The target is a PIN domain protein from Leptospira.

Target sequence: MIVYIDSSVLLSIIFQEESQTQSIEIWKKSKIRVSSILLEAECKISIKRTFLHNKKKLNQTWKENKLTELGKLLDEISLKNIDSTTIDNLDKEDTLSGCRTLDALHLATAMEFQNEIGDELYIFSYDKEFNKVALEMGLKIL

Starting binder: MSGLTLEEWLEEYKKRRKERRERILRFYANKEGFSERNAKNVEAIGKRLVKYLDEADDELIKKVLAQ

Folding the sequences together gives this model.
Amino acid sequence: MIVYIDSSVLLSIIFQEESQTQSIEIWKKSKIRVSSILLEAECKISIKRTFLHNKKKLNQTWKENKLTELGKLLDEISLKNIDSTTIDNLDKEDTLSGCRTLDALHLATAMEFQNEIGDELYIFSYDKEFNKVALEMGLKIL
Amino acid sequence: MSGLTLEEWLEEYKKRRKERRERILRFYANKEGFSERNAKNVEAIGKRLVKYLDEADDELIKKVLAQ
């Protein structure tokens, strides 16, 4: 199984959310994990923002530990850079005009992987709107 | 497989497998297309992906030949 992972999945592991168990289970079943470079940026910003909004409960060691855990997870994901091919795919997909820019860039990147890999690629996200747009584009979801 | 002999089906399958392998290896050979985090491993990941997909094809071929 080959999966395109978004930030909702990684953050479920990092923040020990209710869906953490499912995320770890799917992670173990996946042979190859892929995503956009945006995944790293989104997760880093989320950890830093959580720290800043919770300074009474959280210390610098908490933040450093979460960033280290994130790095270990990201090391096991192929992160595609955003380039002219990404923008070309975004331009071709009218469906993407109806979603947030970061979601559109993720889905355009997922399309790059699907064009190369084929039917073995699945989108893995807990974001219902993201998954809905993925299906409308002809991508498969978990 | 509809409309194809077993020999024709196997030839088409080998062609698609070869094209897919070349496409994936070319995609992952572009190290600049991936994060610096992946730079040392991207080519190896491409080879692992091809191997995984080839193994799935091998199981399908086994099923076809068992019929």

All structures and outcomes described here are computed predictions, plausible but untested by experiment.

## Candidate 1: Phe27, Glu32 and Tyr52

The binder receives p.Phe27Arg, p.Glu32Asn and p.Tyr52Phe. Its Phe27 rests against target Lys80, Phe113 and Glu116, and its Glu32 backbone hydrogen-bonds to target Asn81. Its Tyr52 touches target Ile2 and Lys31 and bonds to the Met1 backbone.

The predicted outcome is a large loss of binding. The variant cannot be placed reliably. Putting a charge beside target Lys80 and Phe113 may be responsible, but the mutations cannot be judged separately.

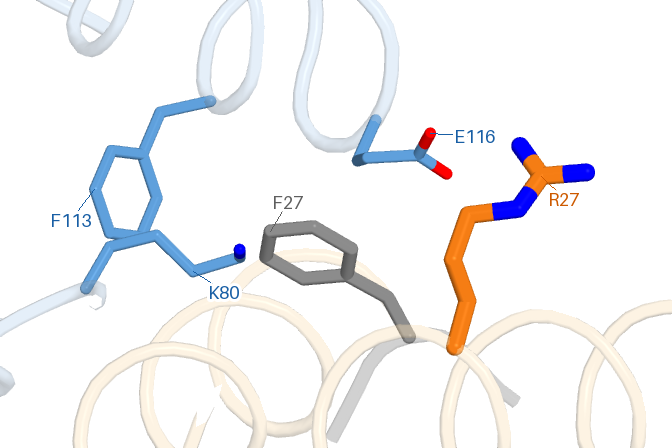
Mutation p.Phe27Arg overlaid on the parent's pose near target Lys80, Phe113 and Glu116, with the old side chain gray, the new orange and target residues blue. Each close-up shows one of several predicted models, with close polar atoms joined by dashes; the text follows the consensus of the predictions, so the two can differ.

## Candidate 2: Tyr28

In the binder's first helix, p.Tyr28Leu replaces a ring that only grazes target Ile32, Val34, Ser78 and Phe113.

Should this mutation be made, recognition is expected to deteriorate sharply. No dependable binding mode emerges. Such light contacts hardly explain this; perhaps the ring fills space or braces the binder in a way leucine cannot.

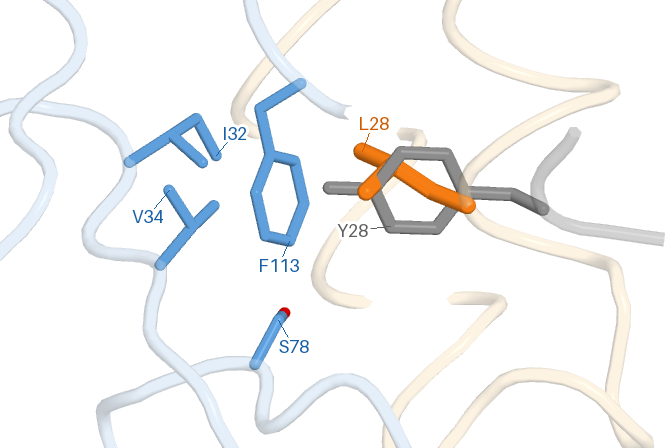
Mutation p.Tyr28Leu with target Ile32, Val34, Ser78 and Phe113.

## Candidate 3: Asn38

In the second helix, p.Asn38Ser shortens a residue that touches target Ser78 and hydrogen-bonds to the backbone of target Ile77 and Leu79.

The modelled interaction is essentially unaffected, and the mutation is not kept. Serine loses the Ser78 contact but preserves the hydrogen bonds, which probably matter more. Binder Ser35 shifts its packing from target Leu79 to Ile37.

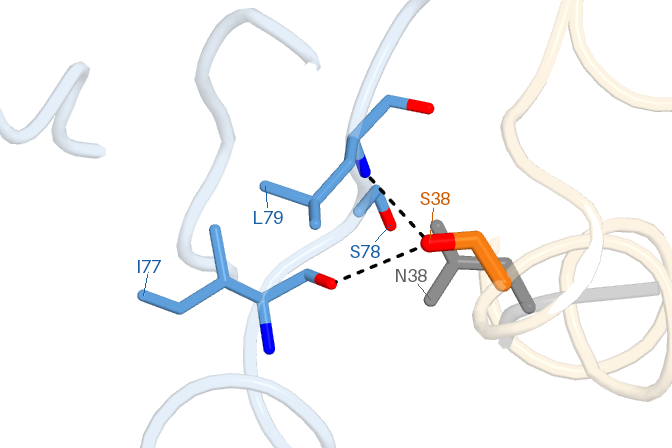
Mutation p.Asn38Ser with target Ile77, Ser78 and Leu79.

## Candidate 4: Phe34

In the binder's loop, p.Phe34Glu replaces a residue whose ring lies against target Ser78, Lys80 and Phe113 and whose backbone bonds to target Asn81.

The computed outcome is a severe loss of binding, with no trustworthy placement. Even with a lysine nearby, a carboxylate is probably costly to bury and cannot replace the ring's nonpolar surface.

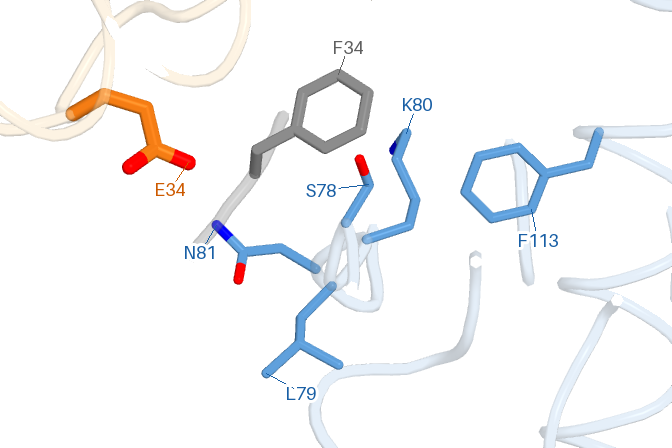
Mutation p.Phe34Glu overlaid on the parent's pose near target Ser78, Lys80, Asn81 and Phe113.

## Candidate 5: Glu32

The mutation p.Glu32Lys reverses the charge of a loop residue whose backbone bonds to target Asn81.

With this change, recognition is predicted to continue much as before, so the starting design remains the parent. The bond persists, presumably because it makes no use of the side chain.

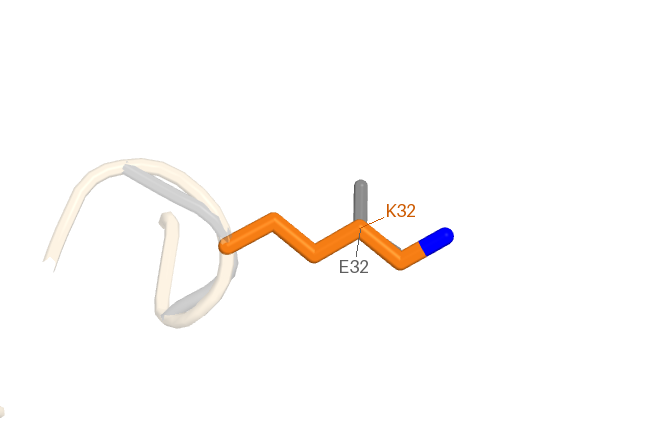
Mutation p.Glu32Lys, with no target residue near enough to draw.

## Candidate 6: Ala56

In the second helix, p.Ala56Leu enlarges a residue that has no lasting contact with the target.

The predicted interaction benefits, and this becomes the parent. Leucine reaches target Glu120, while binder Leu53 picks up target Ile2. The longer side chain likely extends the packed surface along the helix.

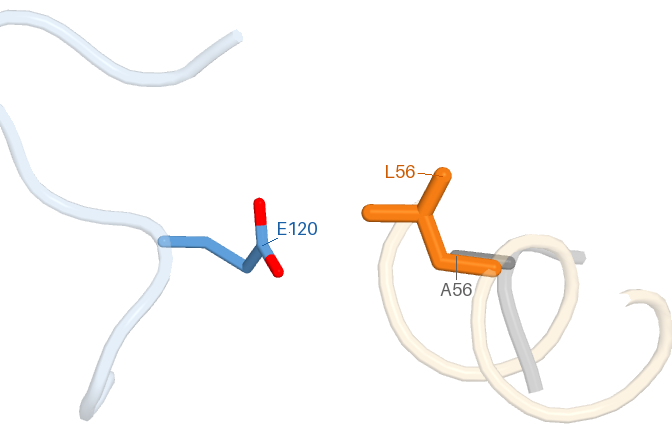
Mutation p.Ala56Leu with target Glu120.

## Candidate 7: Tyr28

With p.Tyr28Phe, the ring that skims target Ile32, Val34, Ser78 and Phe113 loses its hydroxyl.

The outcome is a predicted gain in binding, and the mutation is carried forward. Phenylalanine settles against target Phe113, and binder Arg48 gains a hydrogen bond to the target's Lys31 backbone. Given the leucine result, this site seems to want an aromatic ring, preferably without a polar tip.

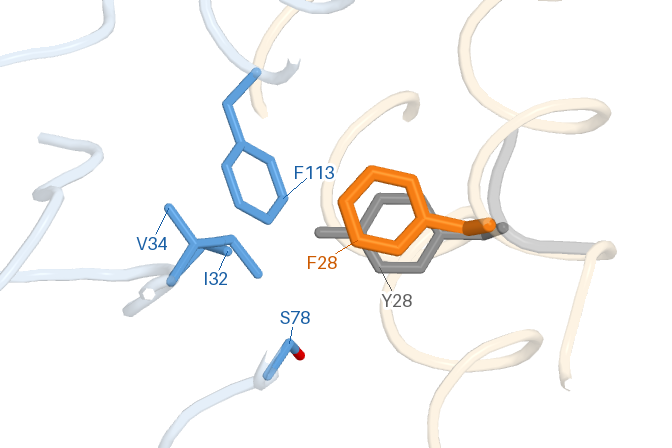
Mutation p.Tyr28Phe with target Ile32, Val34, Ser78 and Phe113.

## Candidate 8: Arg23, Phe28 and Leu49

Here p.Arg23His, p.Phe28Ile and p.Leu49His come together. Binder Arg23 holds target Glu116 through packing, a salt bridge and a bond to its backbone. Binder Phe28 meets target Phe113, and binder Leu49 sits among target Ile2, Ile32 and Ile117.

Should these mutations be made, modelled recognition will deteriorate badly. The binder finds no convincing position. Losing the ring and putting polar histidine among isoleucines are both plausible causes, as is losing the arginine.

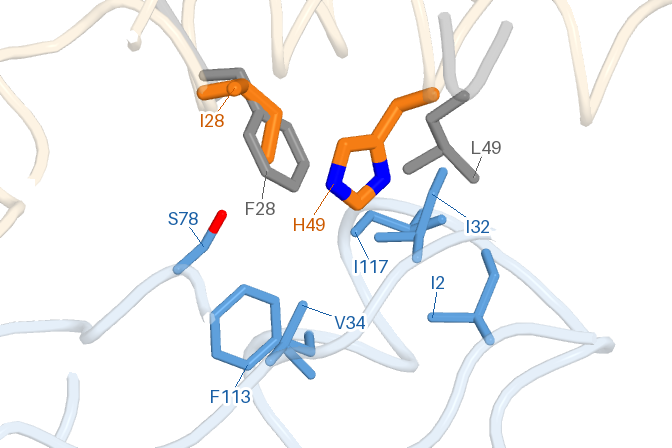
Mutations p.Leu49His and p.Phe28Ile with target Ile2, Ile32, Phe113 and Ile117.

## Candidate 9: Gly33, Asn38 and Leu49

This candidate combines p.Gly33Leu, p.Asn38Ser and p.Leu49Met. Binder Gly33 pairs backbone to backbone with target Asn81, binder Asn38 engages target Ile77 through Leu79, and binder Leu49 touches target Ile2, Ile32 and Ile117.

The computed interaction benefits, giving a new parent. The hydrogen bonds survive, and methionine meets the same isoleucines. Binder Ile24 gains target Ile117, and binder Ser35 again trades target Leu79 packing for Ile37. Binder positions 38 and 48 release target Ser78 and Ile32, respectively. Flexible methionine may fit better, or replacing glycine may stiffen the loop, but neither is tested alone.

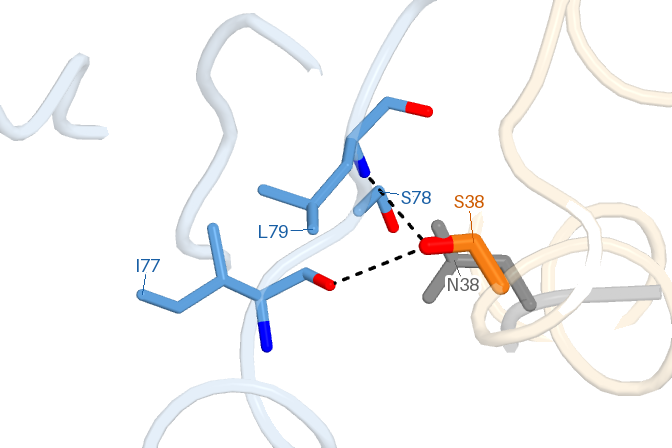
Mutation p.Asn38Ser with target Ile77, Ser78 and Leu79.

## Candidate 10: Glu43

The mutation p.Glu43Lys flips a charge on the second helix, at a site with no regular target partner.

The predicted outcome is no real change in binding, and the parent stays. Lysine finds no partner either, probably because it faces solvent.

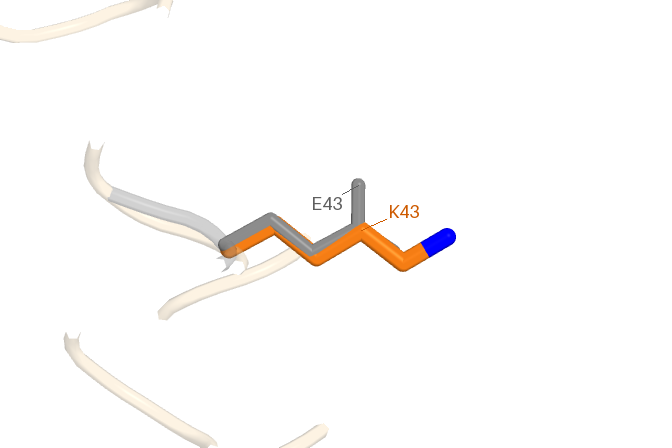
Mutation p.Glu43Lys, with no target residue within drawing range.

## Candidate 11: Leu33, Ser38 and Leu56

Together, p.Leu33Gly, p.Ser38Asn and p.Leu56Ala restore starting residues. Binder Leu33 bonds to the target backbone at Asn81, binder Ser38 does so at Ile77 and Leu79, and binder Leu56 leans on target Glu120.

With these reversions, recognition is expected to deteriorate, so they are dropped. The hydrogen bonds remain and asparagine regains target Ser78, but alanine falls short of Glu120 and binder Ser35 loses target Ile37. This fits the earlier benefit of Leu56, although the other reversions may contribute.

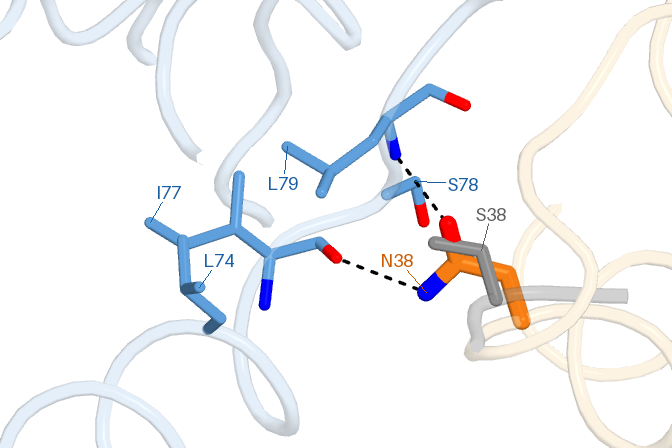
Mutation p.Ser38Asn with target Leu74, Ile77, Ser78 and Leu79.

## Candidate 12: Ile45

In the second helix, p.Ile45Tyr replaces a side chain that rests on target Ile32.

The modelled interaction suffers. Yet tyrosine keeps Ile32, adds target Ser78 and bonds to the backbone of target Arg33 and Glu76, while binder Arg48 regains Ile32. The contacts do not explain the loss; accommodating a bulky ring and burying its hydroxyl may cost more than they return.

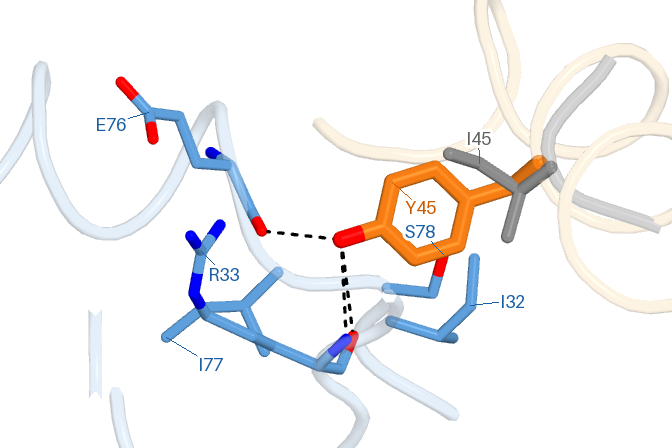
Mutation p.Ile45Tyr with target Ile32, Arg33, Glu76 and Ser78.

## Candidate 13: Glu55

The mutation p.Glu55Ser removes a second-helix charge that makes no persistent target contact.

The computed outcome is no appreciable change in binding, and the parent is retained. Serine also stays clear of the target, which likely explains the tolerance.

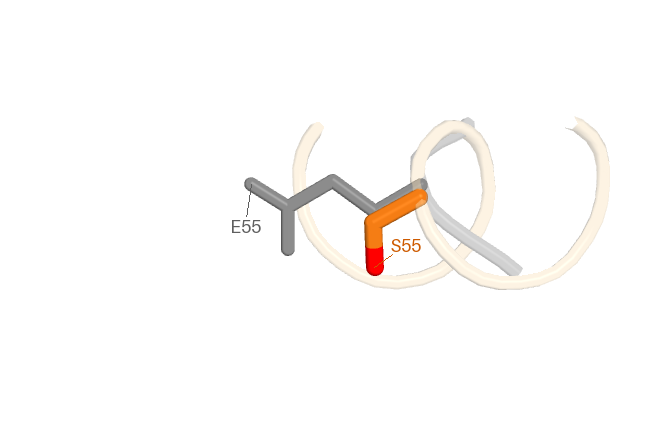
Mutation p.Glu55Ser, with no target residue close enough to show.

## Candidate 14: Arg37, Ile45 and Met49

Next come p.Arg37Val, p.Ile45Leu and p.Met49Arg. Binder Arg37 forms salt bridges with target Glu40 and Asp75, touches target Leu74 and lies near the like charge of target Lys44. Binder Ile45 and Met49 cover the target's isoleucine cluster.

Should all three be made, predicted recognition will deteriorate steeply. No reliable complex is modelled. Lost salt bridges and a charge pushed into a nonpolar patch are likely causes, though their shares are unknown.

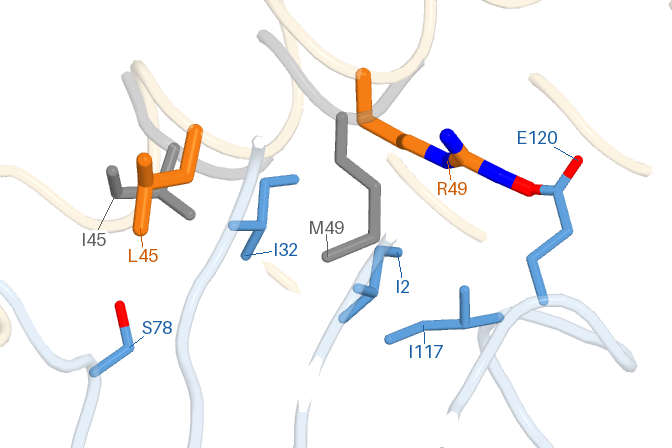
Mutations p.Met49Arg and p.Ile45Leu with target Ile2, Ile32, Ser78 and Ile117.

## Candidate 15: Phe27

In the first helix, p.Phe27Met replaces the ring lying against target Lys80, Phe113 and Glu116.

The predicted interaction is largely unaffected, and the parent keeps phenylalanine. Methionine meets the same residues, and binder Arg23 gains a salt bridge to target Glu116. Nonpolar bulk appears sufficient here, even without a ring.

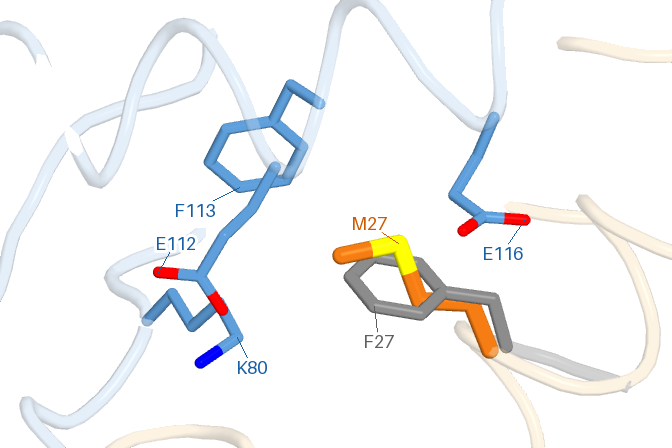
Mutation p.Phe27Met with target Lys80, Glu112, Phe113 and Glu116.

## Candidate 16: Ile24

The mutation p.Ile24Lys changes a first-helix residue that touches target Ile117.

The outcome is a predicted loss of binding. Lysine contacts target Glu116 and Ile117, and binder Arg48 regains target Ile32. Binder Arg23 forms a salt bridge with Glu116 but loses its packing and backbone bond there. A charge beside the isoleucine, along with this rearrangement, probably accounts for the decline.

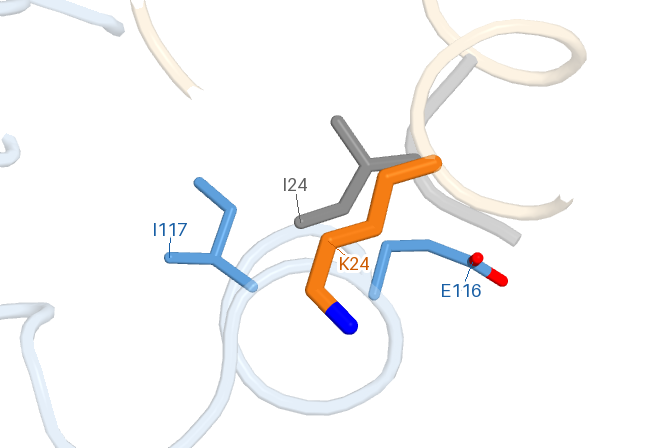
Mutation p.Ile24Lys with target Glu116 and Ile117.

## What the target wants

The best design is candidate 9, carrying p.Tyr28Phe, p.Gly33Leu, p.Asn38Ser, p.Leu49Met and p.Ala56Leu. Its interface is modelled with confidence, and it is predicted to bind far better than the start.

Final binder: MSGLTLEEWLEEYKKRRKERRERILRFFANKELFSERSAKNVEAIGKRMVKYLDELDDELIKKVLAQ

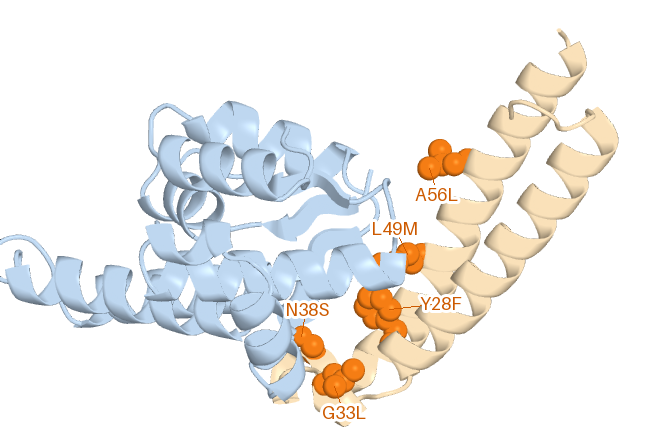
The final complex, with the target pale blue, the binder pale orange and side chains that differ from the start as orange spheres.

The predictions favor nonpolar cover around target Phe113: phenylalanine at binder positions 28 and 34, and phenylalanine or methionine at 27. Over target Ile2, Ile32 and Ile117, they favor isoleucine at binder positions 24 and 45 and methionine or leucine at 49, with binder Leu56 extending the surface to target Glu120.

The best model also keeps its polar contacts. The binder's loop backbone bonds to target Leu79 and Asn81, and binder Ser38 bonds to the target backbone, as asparagine also can. Binder Arg23, Arg37 and Tyr52 look worth preserving, although none is mutated alone. The side chains at binder positions 32, 43 and 55 appear tolerant.

The predictions disfavor charges on the nonpolar patches, loss of the ring at binder position 28 and tyrosine at 45, even though that tyrosine adds contacts.